# Substitutions in a nanobody against an HPt domain-containing protein

Our target was an HPt domain-containing protein from Xanthomonadaceae: MAQSLLDPKALELLRMLDRDRPGAFSEFVRMFVHEAPDLVRKMEHAQVAGDADALGKAAHYLRSAALAMGASDLVEVCHNLEHLDNDQLQTDAIDTQFVELRRRTRDALLLLLQEVPQI

We started from this nanobody, numbered sequentially along its chain: QVQLQESGGGLVQAGGSLRLSCAASGYSIDDFIAGWYRQAPGKEREFVAAITEEGSTNYADSVKGRFTISRDNAKNTVYLQMNSLKPEDTAVYYCAALDFEAPGGKAYWGQGTQVTVSS

This is the structural model for those sequences.
Amino acid sequence: MAQSLLDPKALELLRMLDRDRPGAFSEFVRMFVHEAPDLVRKMEHAQVAGDADALGKAAHYLRSAALAMGASDLVEVCHNLEHLDNDQLQTDAIDTQFVELRRRTRDALLLLLQEVPQI
Amino acid sequence: QVQLQESGGGLVQAGGSLRLSCAASGYSIDDFIAGWYRQAPGKEREFVAAITEEGSTNYADSVKGRFTISRDNAKNTVYLQMNSLKPEDTAVYYCAALDFEAPGGKAYWGQGTQVTVSS
């Protein structure tokens, strides 16, 4: 998947928050832009440490944020990493998932930059 | 700390072309997501284009097919080639870069360069 798309329905729902609180949409997008790098880093550290519980907790958090932003491709890879056992973390299959995690997070950020006037 | 400096703006007739440059100093932006925003008088700043460290790009609908973002990591510089310019492209153009690897993400902005397109 060379390019991802954001779910326009999810973004439309988030934009409706501006009707009640001007600026809320941009605030949520900026929170994701700033938090997602830290979550990916936590997941990478958990993989190296063999700590599937830490990985799963960070994956769950990132998956929930990605769903709200409409980043469906990122949701998928977070789901794949959420419920692993400690001895699965050093496999080629999971290494591939982490390559996709980094790529799909960057793609989501690339698309979200379009939705806000500042980052 | 990164400092961004735009150049290449100016006055051009409709249908003409300009190439904007954004030179980064202080630190390499090879691993950053870089982009361009613009602000016309009396309007909110808006997204123009962005490019990831791997070369994936995204464009605002209003500039697709006319503008091309690129990067030259050896020169620590991002470019915006603007073709088929229209009076509505008149704005101050700002370069931006997002450090995905920094804790909490860190955004850097240039001071802007004026582009004026006469009819």

Every structure and binding outcome here was predicted by computation rather than measured.

## 1. Positions 100 and 105

We began in the binder's CDR3, with leucine in place of Phe100 and alanine in place of Gly105. The phenylalanine had rested against target Pro37, Thr105, Arg106 and Leu109, while the glycine backbone hydrogen-bonded to target His34. This variant showed greatly reduced predicted binding. No reliable complex emerged, and we could not yet separate the two substitutions.

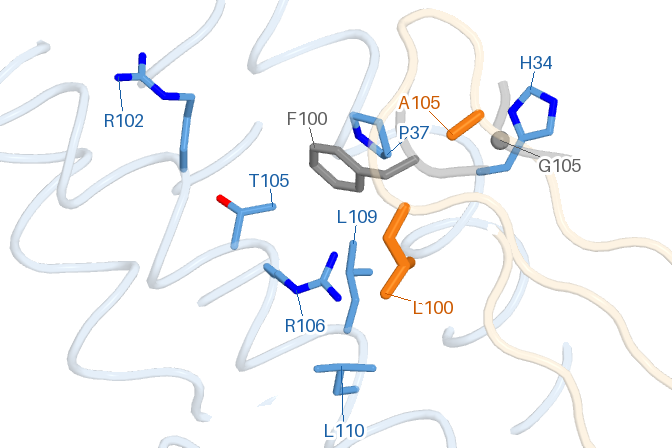
Leu100 and Ala105 near target His34, Pro37 and Arg106, with old side chains gray, new ones orange and target residues blue. The close-ups each come from a single predicted structure, whose polar contacts are dashed; the text goes by what most predictions agree on, which may be fewer bonds.

## 2. Positions 50 and 58

In CDR2 came phenylalanine in place of Ala50, which had grazed target Leu110 and Leu113, and methionine in place of Asn58, which had touched target Leu110 and hydrogen-bonded to Gln114. For this binder, the pair severely hindered predicted binding. The pose was uncertain, so crowding and a lost hydrogen bond were only possible explanations.

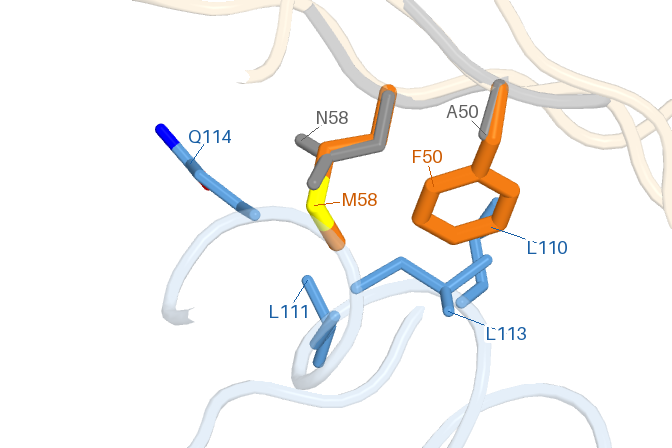
Phe50 and Met58, overlaid on the reference pose beside target Leu110, Leu113 and Gln114.

## 3. Positions 33 and 58

Let's talk about methionine in place of Ile33, a CDR1 contact with target Leu109, together with phenylalanine in place of Asn58. They badly hurt predicted binding, leaving no trustworthy pose. Both replacements of Asn58 removed its amide, but neither was tested alone.

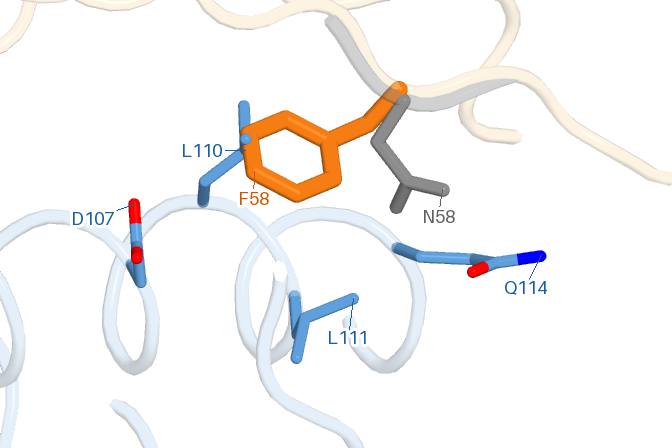
Phe58, overlaid on the reference pose near target Leu110 and Gln114.

## 4. Positions 59 and 100

Next came arginine in place of Tyr59, which had brushed target Gln114 from CDR2, and histidine in place of the well-packed Phe100. These substitutions sharply weakened modelled binding. No dependable pose resulted, though histidine may have been too polar beside target Pro37 and Leu109.

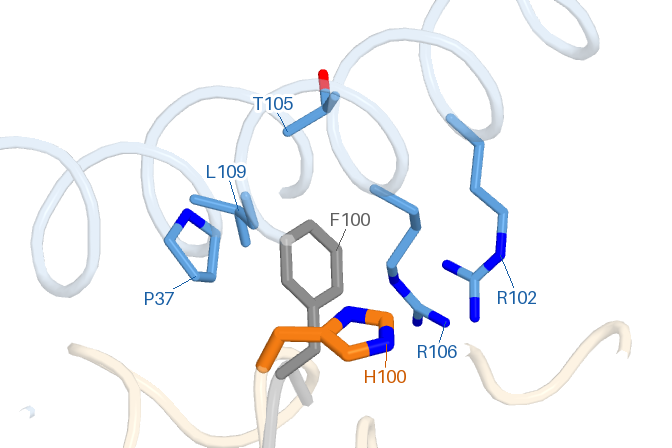
His100, overlaid on the reference pose among target Pro37, Arg106 and Leu109.

## 5. Position 100

What about leucine in place of Phe100 alone, removing the ring from between target Pro37 and Leu109? The effect on predicted binding was strongly negative, again without a settled pose. In this background, leucine was enough to do the damage, perhaps because it filled less space.

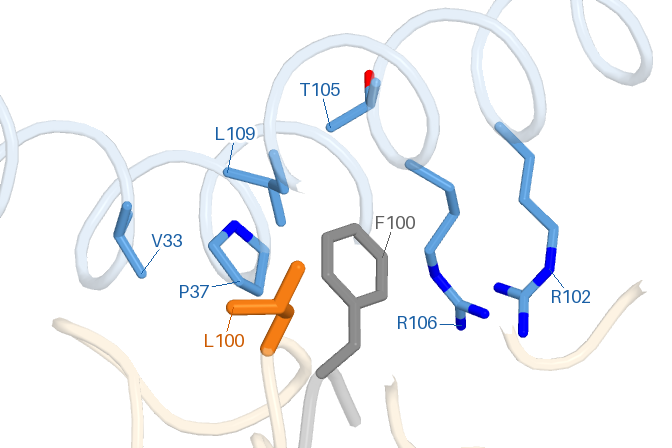
Leu100, overlaid on the reference pose near target Pro37, Thr105 and Leu109.

## 6. Positions 51 and 56

Back in CDR2, we had methionine in place of Ile51 and arginine in place of Ser56. Both old residues had skimmed target Leu110, and the serine also Asp107. The variant showed improved predicted binding and replaced the start as the reference.

Arg56 formed a salt bridge with target Asp107 and lay against Met1 and the similarly charged Arg103. Binder Asp31 and Ile33 also gained contacts with target Arg106. Met51 stayed peripheral, making the salt bridge a plausible, though unisolated, explanation.

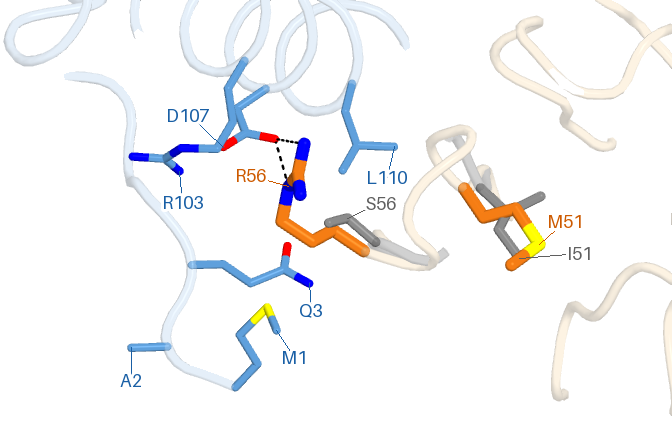
Met51 and Arg56 with target Met1, Arg103, Asp107 and Leu110.

## 7. Positions 51 and 105

Then came leucine in place of the peripheral Met51 and tyrosine in place of Gly105, the backbone partner of target His34. For this binder, the combination greatly hindered predicted binding. There was no reliable pose to inspect, but tyrosine may have been too bulky so near the helix.

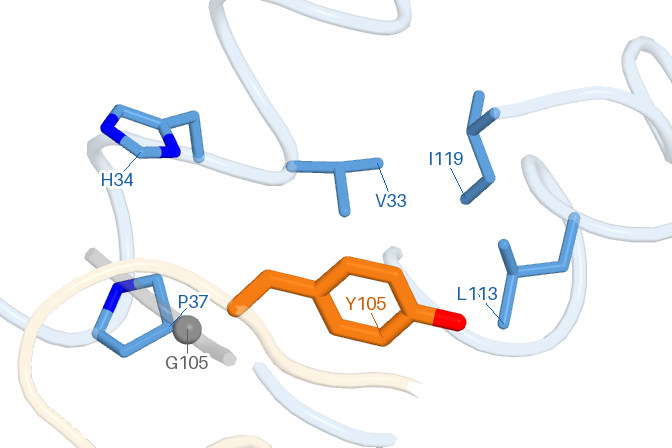
Tyr105 with target Val33, His34 and Pro37.

## 8. Positions 56 and 57

Let's turn to tyrosine in place of Arg56 and histidine in place of Thr57. The arginine had paired with target Asp107, and the threonine backbone had hydrogen-bonded to target Gln3. Predicted binding suffered badly, and the pose became uncertain. Losing the charge pair could have contributed.

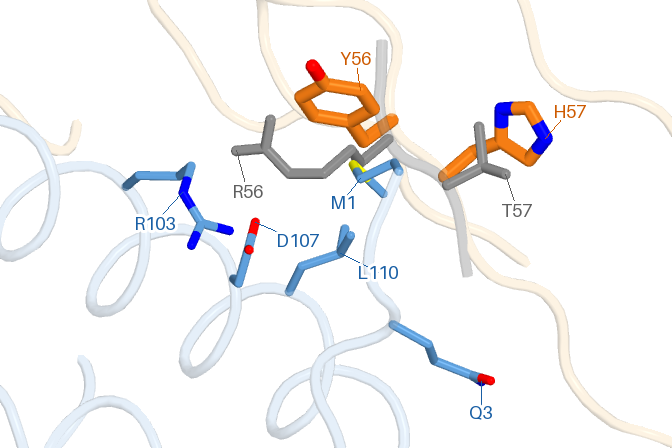
Tyr56 and His57 near target Gln3, Arg103 and Asp107.

## 9. Position 53

Proline in place of Glu53 removed a CDR2 carboxylate that had paired with target Arg106. This weakened modelled binding. Proline still touched Arg106, and binder Glu54 took up a salt bridge to it, but binder Asp31 lost its hydrogen bond there. An acid at 53 apparently suited this basic patch better than a rigid ring.

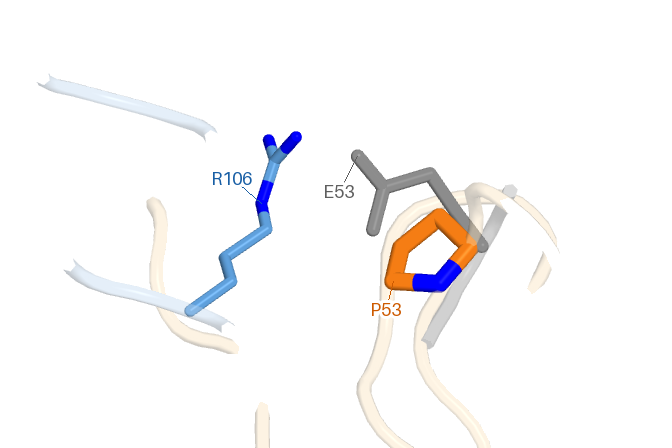
Pro53 beside target Arg106.

## 10. Position 105

Now we had alanine in place of Gly105 alone, where glycine had offered just a backbone hydrogen bond to target His34. The effect on predicted binding was positive, and this became the reference. Alanine kept that bond and nestled against target His34 and Pro37, although binder Asp31 and Ile33 lost their contacts with target Arg106. The methyl group may have filled a small gap or steadied the loop.

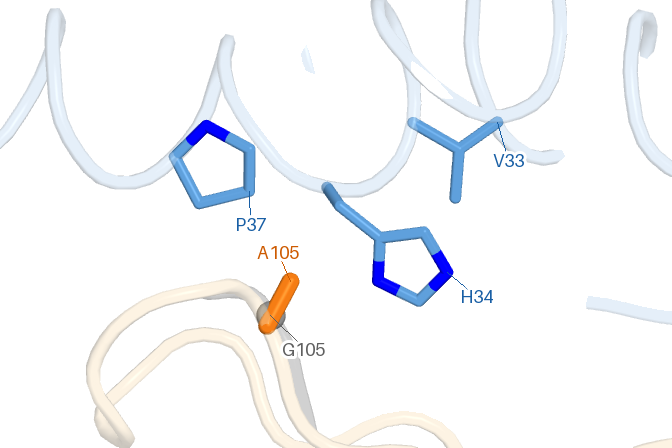
Ala105 with target Val33, His34 and Pro37.

## 11. Positions 53 and 100

Next were aspartate in place of Glu53, the partner of target Arg106, and leucine in place of Phe100, then against target Pro37, Arg106 and Leu109. The variant showed improved predicted binding and became the reference.

Asp53 formed salt bridges with both Arg102 and Arg106 of the target. Leu100 preserved the packing and a backbone hydrogen bond to target Arg41. Remember that leucine had been very damaging in the starting design. Its effect evidently depended on the surrounding substitutions, and we could not credit either change alone.

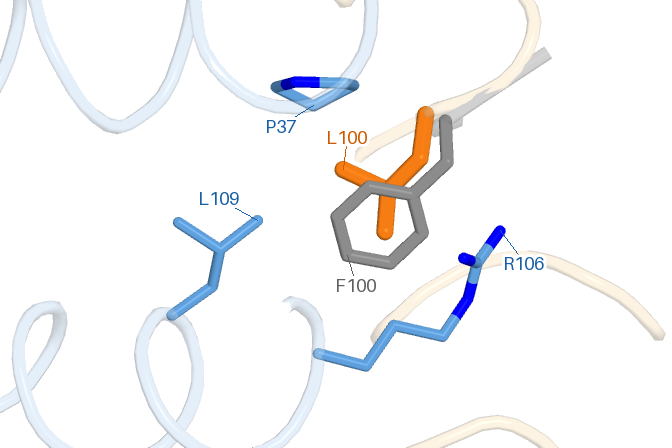
Leu100 among target Pro37, Arg106 and Leu109.

## 12. Positions 50 and 105

We then saw histidine in place of Ala50, near target Leu110 and Leu113, and proline in place of Ala105, which had bonded to target His34. For this binder, the pair severely hindered predicted binding, with no credible pose. Histidine might have crowded the helix, while proline, lacking a backbone NH, might have disrupted the loop.

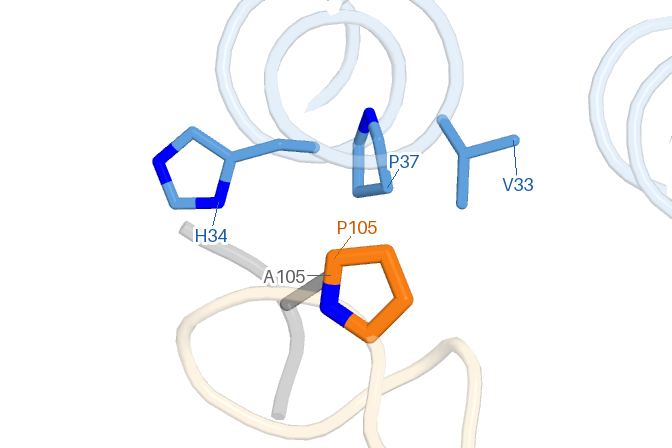
Pro105 near target Val33, His34 and Pro37.

## 13. Positions 53 and 104

Let's consider glutamate in place of Asp53, which had bridged two target arginines, and leucine in place of Gly104, whose CDR3 backbone had bonded to target His34 and Asp38. They greatly hurt predicted binding. Glu53 kept both salt bridges, whereas Leu104 lost both hydrogen bonds and made only glancing contact. That suggested the loop needed glycine's small size or flexibility.

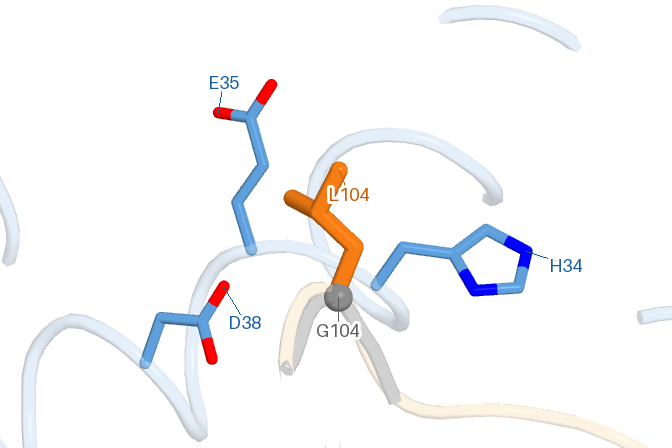
Leu104 with target His34, Glu35 and Asp38.

## 14. Position 100

Histidine in place of Leu100 changed only the residue lying against target Pro37, Arg106 and Leu109. It sharply weakened modelled binding. Histidine lost the Leu109 contact and the backbone bond to target Arg41, consistent with a site preferring a nonpolar side chain.

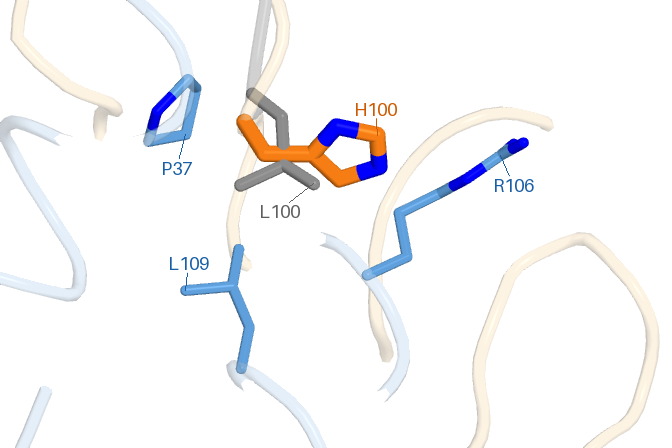
His100 with target Pro37, Arg106 and Leu109.

## 15. Position 56

Lysine in place of Arg56 exchanged the partner of target Asp107. The effect on predicted binding was roughly neutral, and the reference kept arginine. Lysine maintained the salt bridge, suggesting that positive charge mattered more than exact shape.

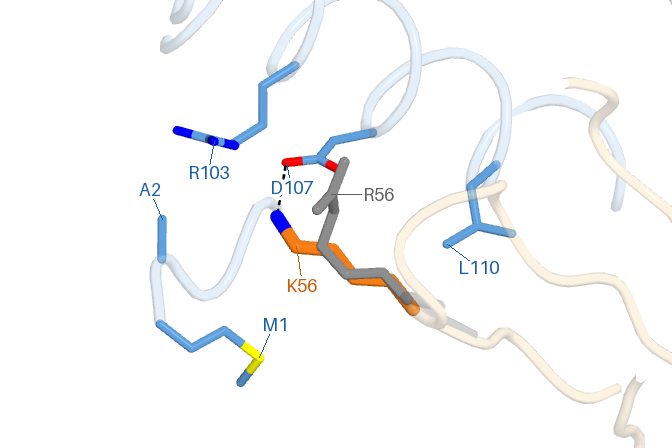
Lys56 near target Arg103, Asp107 and Leu110.

## 16. Positions 100 and 105

Here we had isoleucine in place of Leu100, which had contacted target Pro37, Arg41, Arg106 and Leu109, and glutamine in place of Ala105, beside target His34. The variant showed reduced predicted binding.

Gln105 hydrogen-bonded to target His34, Asp38 and Arg41, but binder Gly104 lost both backbone bonds, and Ile100 lost its contacts with target Leu109 and Arg41. The new contacts apparently did not repay those losses.

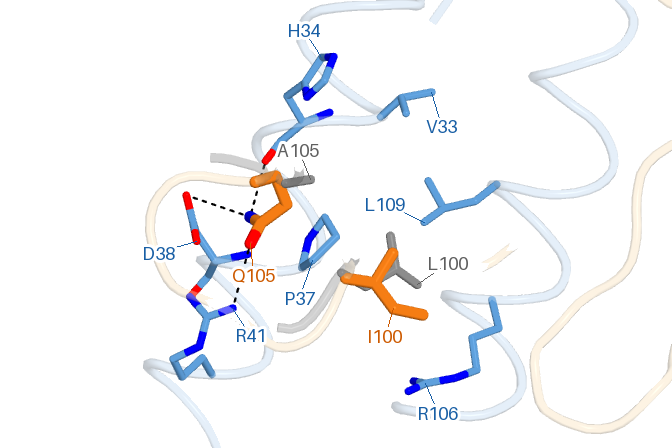
Ile100 and Gln105 with target His34, Asp38, Arg41 and Leu109.

## What the predictions favored

The best design was variant 11, carrying Met51, Asp53, Arg56, Leu100 and Ala105, with far better predicted binding than the start: QVQLQESGGGLVQAGGSLRLSCAASGYSIDDFIAGWYRQAPGKEREFVAAMTDEGRTNYADSVKGRFTISRDNAKNTVYLQMNSLKPEDTAVYYCAALDLEAPGAKAYWGQGTQVTVSS

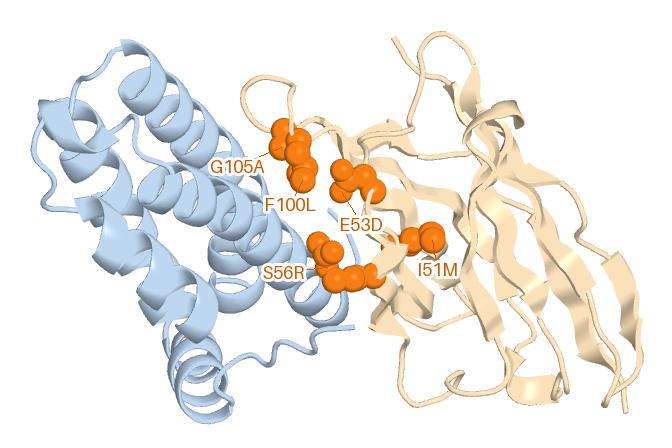
The final complex, with the target pale blue, the binder pale orange and side chains differing from the start as orange spheres.

So what did this target want? In CDR2, the predictions favored complementary charges: acids at 53 and 54 facing target Arg102, Arg103 and Arg106, and arginine or lysine at 56 facing target Asp107. In CDR3, they favored glycine at 104, alanine at 105, and a nonpolar residue at 100 that reached target Leu109, whether phenylalanine or leucine depending on the background. Framework residues Tyr37, Glu44, Arg45, Phe47 and Trp109 held the target's C-terminal stretch, though none was varied.

The predictions argued against proline at 53 and histidine at 100. More tentatively, because these came in paired substitutions, they also argued against replacing Asn58 or putting larger side chains at 50, 104 or 105.